The target was a PqqD family protein from Clostridiaceae bacterium, possibly a single domain of it.

Target sequence: MRVNQNFVLRKIRDAYIIVPLGEAIKKANGIMVLNETGAYIFEVLQEEKGFEELVSCIMREYEVPLEIAKSDASDFLEELKTFGILMEEE

Starting nanobody, numbered sequentially along the chain: QVQLVEYGGGSVQAGGYLRLSCVASGSILRFLIMGWYRQAPGKERELVASIARSGVLFYADSVKGRFTISRDNAKNTVYLQMNSLKPEDTAVYYCAALLSAESGKEYWGQGTQVTVSS

This is the structural model for those sequences.
């Protein structure tokens, strides 16, 4: 799993925004505003990661229980997929 | 089973504001994403703003900085605060919900008219 490199993260005040670049500009009709956890996951996914690896990163960074980390990862990955930001597999 | 009902549409002059509400017949947290679409005469329906179960937001470029989407989970309601309205915002606004990415199952309200005159 990896985010499409035509999308970058930008922080504005206390909000995180995904900004399209290159070819993504032509297809993008808007911006996504992420919370802090979503921004962290987006940055982790700049490199190819498996689901279990992503969950481990979340647990280590936020000190949350396994089931919380799994739920947050799963929801965010589905959301990225819906907006066409996730490059790989399902 | 699932019903979405929009409220708050109407007519307003440019520079004005409106607040739309979308009331669901059940818990809105069952949906992956809820949001607002709009369709102007002769145009295709477009996504205006959405709020995901995780709290992640989306805004179309045409409305960013002017519109704010929010929700009240206890009231099963999603809101769209529309400020600095322009004539180009004139459209029928629809509340919609996506159950999951895998299912693709969508639920739609009947729509509410927003008219912005100059």
């Amino acid at each position: 799993m990896r985010v499409n490199q035509n999308f970058v993260l930008r922080k504005i005040r206390d909000a995180y925004i995904i900004v399209p670049l290159g070819e993504a500009i032509k297809k993008a009709n808007g911006i996504m505003v992420l919370n802090e956890t979503g921004a962290y996951i987006f940055e982790v996914l700049q490199e190819e990661k498996g689901f279990e690896e992503l969950v481990s990163c979340i647990m280590r960074e936020y000190e949350v229980p396994l089931e919380i980390a799994k739920s947050d990862a799963s929801d965010f990955l589905e959301e990225l997929k819906t907006f066409g930001i996730l490059m790989e597999e399902e | 089973q699932v019903q979405l009902v929009e409220y708050g549409g109407g007519s307003v002059q440019a520079g004005g504001y409106l607040r739309l509400s979308c009331v669901a017949s059940g818990s809105i947290l069952r949906f992956l994403i809820m949001g607002w679409y709009r369709q102007a005469p002769g145009k295709e329906r477009e996504l205006v703003a959405s709020i995901a179960r995780s709290g992640v937001l989306f805004y179309a470029d045409s409305v960013k900085g002017r519109f704010t989407i929010s929700r009240d989970n206890a009231k099963n309601t999603v809101y769209l605060q529309m400020n600095s309205l322009k004539p180009e915002d004139t459209a029928v606004y629809y509340c919609a919900a996506l159950l999951s990415a895998e299912s693709g199952k969508e639920y739609w309200g009947q729509g509410t008219q927003v008219t912005v005159s100059s």

All structures and binding effects here are model predictions, and experiments might show otherwise.

## F58E and L98Y

In the binder's CDR2, F58 lay against target N29, G30, I31 and F83, while L98 in CDR3 grazed target T82. The F58E/L98Y mutant lost predicted affinity and could not be placed reliably. A carboxylate may suit F83 poorly, though L98Y could also be responsible.

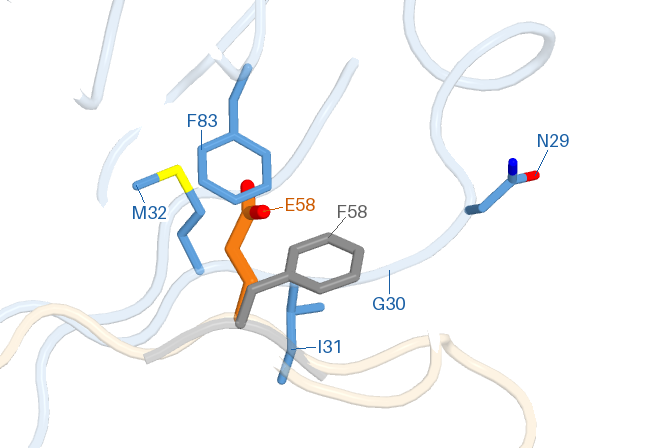
F58E overlaid on the earlier pose near target N29–M32 and F83, with the old side chain gray, the new one orange and target residues blue. Dashes in these pictures mark polar contacts in a single prediction; only those that persist from model to model count as bonds in the text.

## S50I, V56M and F58I

These substitutions all fell in CDR2, where S50 brushed target F83, V56 sat against target M32, L34 and F76, and F58 covered target N29–I31 and F83. Their effect on modelled binding was a reduction, with no dependable pose. All the new residues were hydrophobic, so shape may matter as well as greasiness.

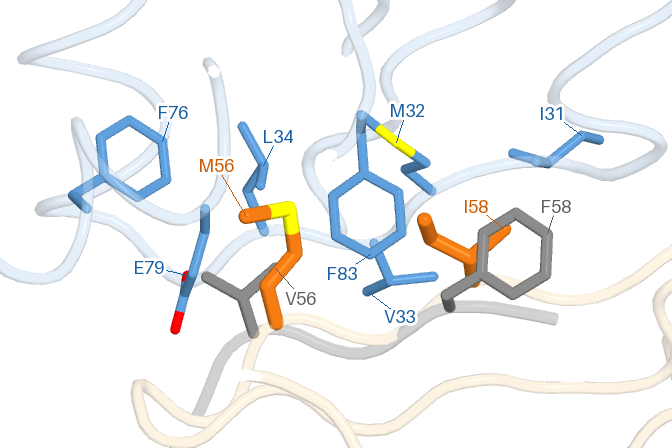
V56M and F58I with target I31–L34, F76, E79 and F83.

## S50D

Binder S50, in marginal contact with target F83, became aspartate. The model suggested that this left the binder binding less tightly, and its position was uncertain. A charge beside an aromatic ring and near an acidic helix was probably unfavorable.

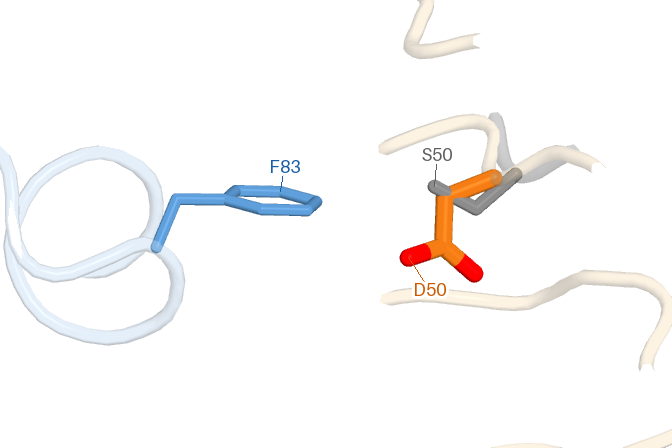
S50D overlaid on the earlier pose beside target F83.

## F58L and E102I

F58L replaced the binder ring lying on target N29–I31 and F83, and E102I altered a CDR3 residue without a lasting contact. The pair hurt predicted binding and gave no trustworthy complex. Leucine may not substitute for a flat ring, but the substitutions were not separated.

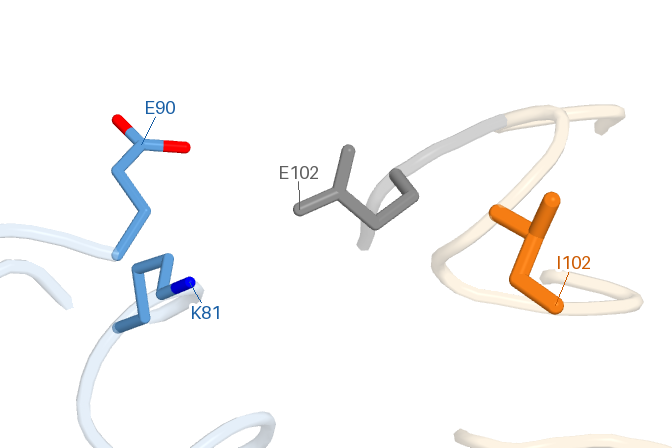
E102I overlaid on the earlier pose near target K81 and E90.

## A101S and S103T

In CDR3, A101 lightly touched target E78 and T82, and S103 made no regular contact. The A101S/S103T mutant gained predicted affinity and became the working design.

S101 settled against target E78 and formed side-chain and backbone hydrogen bonds with it, while T103 stayed clear of the target. A small hydroxyl donor suits a glutamate, which offers a plausible explanation, though both substitutions came together.

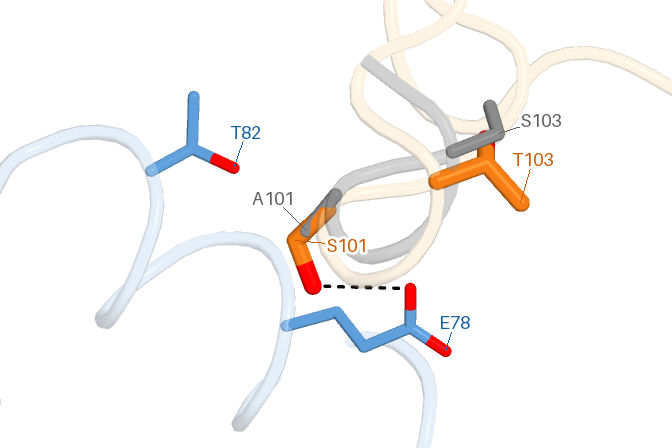
A101S and S103T with target E78 and T82.

## R30I, L32I and I33K

In CDR1, R30 had no persistent contact, L32 rested on target E78 and E79, and I33 on target T82 and F83. The computed effect on binding was an improvement, and all three substitutions were carried forward.

K33 formed a salt bridge with target E79, while neither I30 nor I32 held a contact. CDR2 adjusted too: S54 lost its hydrogen bonds to E79 and met target D75, V56 reached E79, and Y59 replaced F58 against target I31. Charge pairing with the acidic helix may explain the gain, although no substitution was isolated.

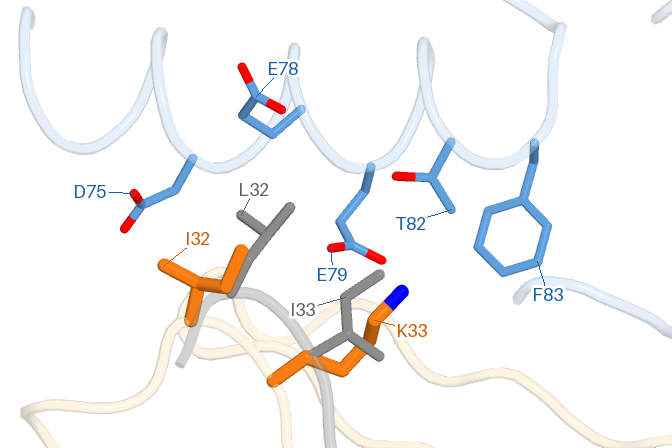
L32I and I33K with target D75, E78, E79, T82 and F83.

## T103S

T103S restored the original serine at a CDR3 position that was not engaging the target. The binder was expected to hold on about as tightly, and the working design kept T103. Serine also made no lasting contact, suggesting that A101S had supplied the earlier gain.

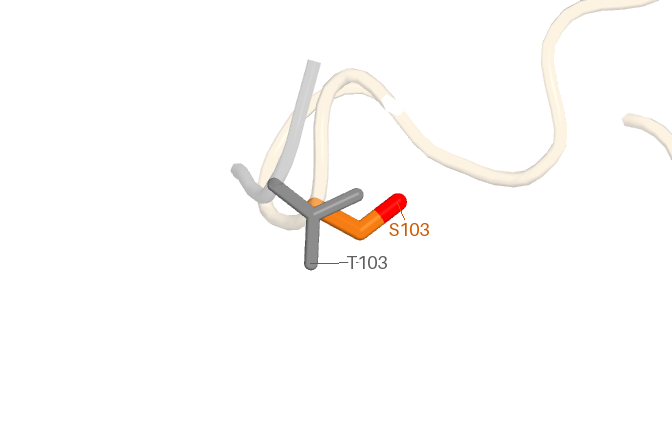
T103S, with no target residue close enough to draw.

## A52S and L57V

Binder A52 touched target E79, and L57 both leaned on target V33 and hydrogen-bonded to it, backbone to backbone. The changes hurt predicted binding badly.

S52 still met E79 and V57 kept the backbone bond, but the packing against V33 disappeared, as did the hydrogen bond from binder S101 to target E78. Valine may be too short, or serine may have nudged the binder along the helix.

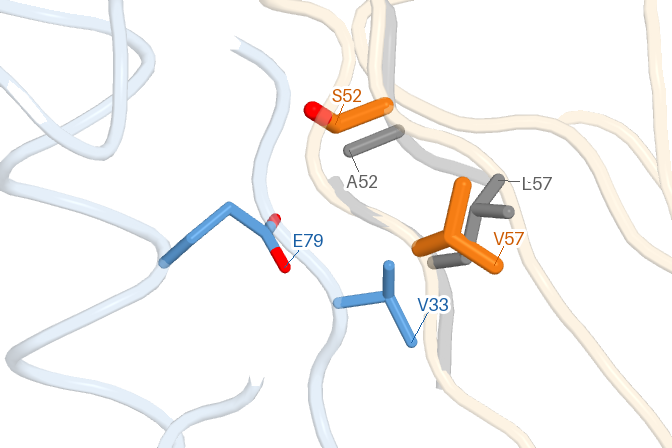
L57V and A52S with target V33 and E79.

## V56R

Binder V56, nestled among target L34, F76 and E79, became arginine. The mutant lost much of its predicted affinity and had no reliable pose. Despite the nearby glutamate, this largely hydrophobic spot probably could not accommodate a long, charged side chain.

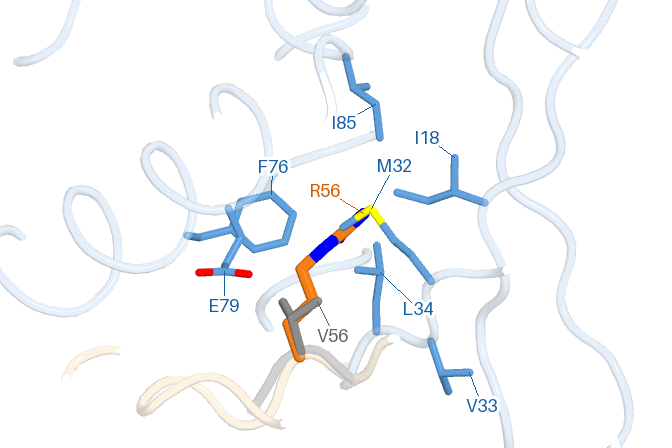
V56R overlaid on the earlier pose among target residues including M32, L34, F76 and E79.

## V56I, L57A and F58L

This stretch of CDR2 touched target L34, F76 and E79 through V56, V33 through L57, and N29, G30 and F83 through F58. The effect on modelled binding was a large reduction, and the placement was uncertain. Adding bulk at 56 while trimming its neighbors may have spoiled a close fit.

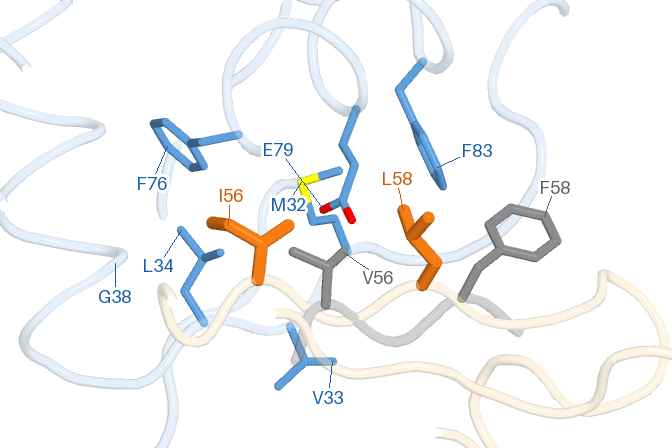
V56I and F58L with target residues including M32–L34, F76 and F83.

## K33R

Binder K33, which lay against target E79 in a salt bridge, became arginine. By prediction, this left the binder binding more tightly, and it became the working design.

R33 kept the salt bridge and also packed against and hydrogen-bonded to target T82. The broad guanidinium group can donate hydrogen bonds in several directions, which likely let it bridge neighboring turns of the helix.

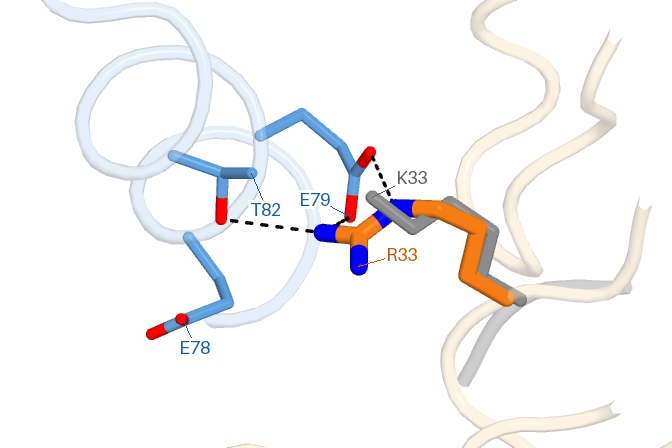
K33R with target E78, E79 and T82.

## L29S, I32L and E106R

Binder I32 by now rested on target E78, whereas L29 in CDR1 and E106 in CDR3 had no consistent partners. The changes hurt predicted binding. L32 still touched E78, and S29 and R106 stayed off the target, so the contacts did not explain the loss.

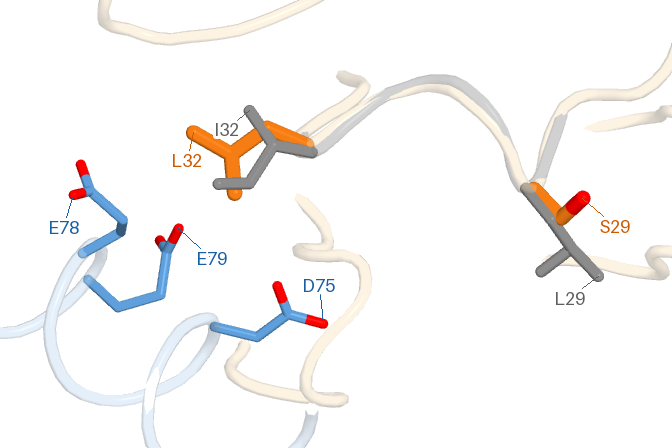
I32L and L29S with target D75, E78 and E79.

## R53V, V56I and Y59R

Binder R53 formed a salt bridge with target D75, and V56 sat by target L34, F76 and E79. Y59 covered target I31 and V33 and paired with the I31 backbone. The mutant lost predicted affinity sharply, and no convincing pose emerged. Removing the charge pair, crowding position 56 or losing the ring could each have contributed.

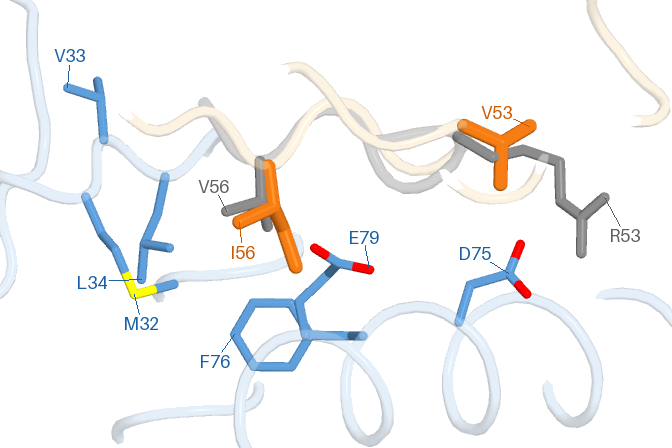
V56I and R53V overlaid on the earlier pose with target M32–L34, D75, F76 and E79.

## I32P

Binder I32, in contact with target E78, became proline. The computed effect on binding was a reduction. P32 only skimmed target E79, and binder S101 lost its hydrogen bond to E78. Proline restricts the backbone and may have reshaped CDR1, unsettling the adjacent CDR3.

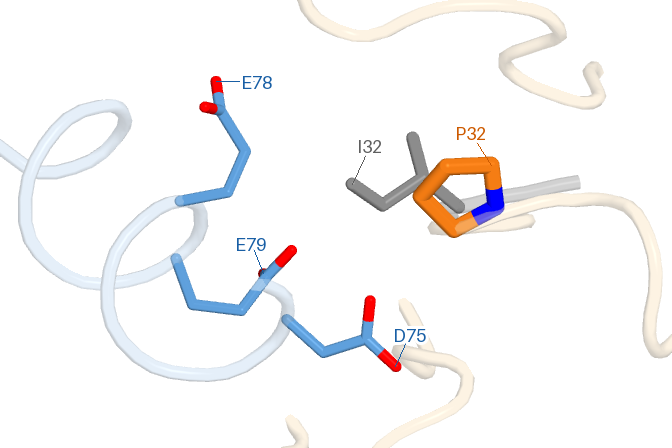
I32P with target D75, E78 and E79.

## F58N and Y59Q

Binder F58 lay on target G30 and F83, and Y59 on target I31 and V33, with a backbone bond to I31. The model indicated that the amides left the binder binding far less tightly, without a dependable pose. Polar side chains probably could not replace the rings' nonpolar surface.

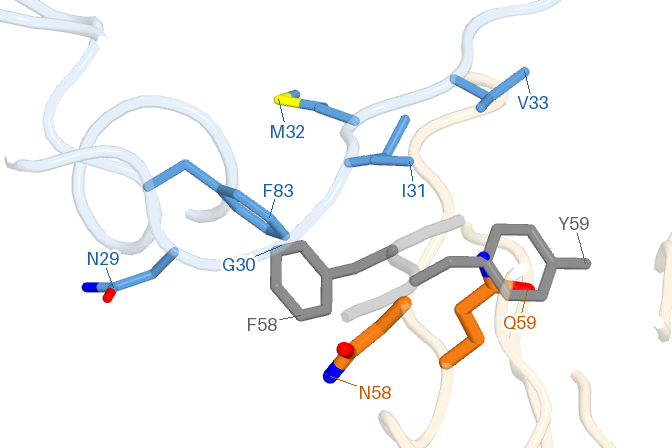
F58N and Y59Q with target N29–V33 and F83.

## I32N and S54Y

Binder I32 touched target E78, while S54 sat against target D75 and made a backbone hydrogen bond to target N35. The changes severely hurt predicted binding, and the complex could not be modelled with confidence. Tyrosine may have crowded the helix, but I32N could equally have been the cause.

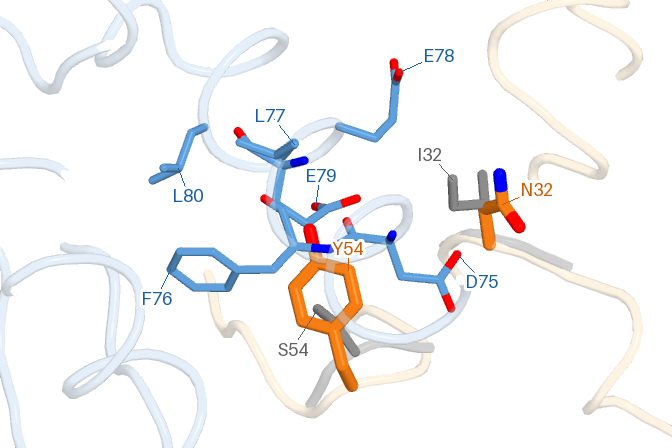
S54Y and I32N overlaid on the earlier pose with target D75–L80.

## I32N

Here asparagine replaced binder I32, beside target E78, with S54 unchanged. The mutant lost a great deal of predicted affinity. N32 made only glancing contact with target E78 and E79, suggesting that a larger aliphatic side chain helps seat CDR1. Since I32N was so costly alone, the preceding mutant revealed little about S54Y.

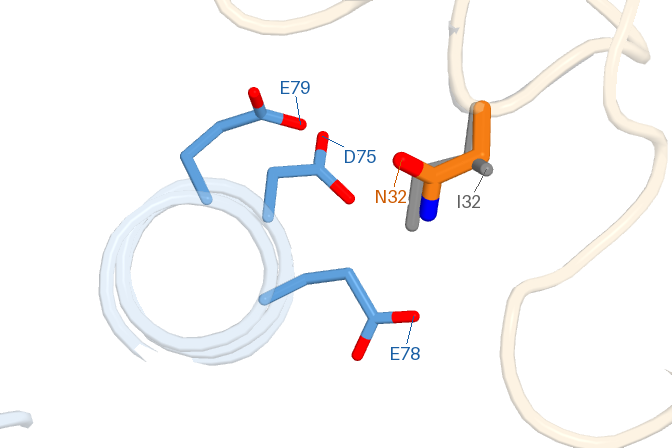
I32N with target D75, E78 and E79.

## Overall design and target preferences

The best design was the K33R mutant, which differed from the start by R30I, L32I, I33R, A101S and S103T. It was predicted to bind far better than the start, with a confidently modelled interface.

Final sequence: QVQLVEYGGGSVQAGGYLRLSCVASGSILIFIRMGWYRQAPGKERELVASIARSGVLFYADSVKGRFTISRDNAKNTVYLQMNSLKPEDTAVYYCAALLSSETGKEYWGQGTQVTVSS

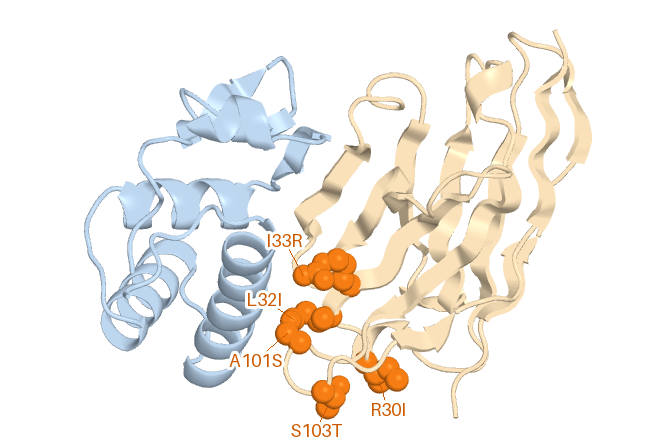
The final complex, with the target pale blue, the binder pale orange and side chains that differ from the start as orange spheres.

The predictions favored a binder that engaged both a strand and a helix of the target. Binder L57, Y59 and framework D61 paired their backbones with target V33, I31 and N29, and framework K64 rested on I31. The preferred side chains here were nonpolar: compact V56 against L34 and F76, L57 against V33, and aromatic F58 and Y59 against F83 and I31. Every mutant that altered these positions fared worse, although only V56R was tested alone.

Along the acidic helix, the predictions favored positive charges and hydrogen-bond donors: binder R53 for target D75, R33 for E79 and T82, and S101 for E78. Isoleucine suited binder position 32, small residues remained at 52 and 54, and 103 accepted serine or threonine. The predictions argued against aspartate at 50, arginine at 56, proline or asparagine at 32 and, less conclusively, removing the rings at 58 and 59.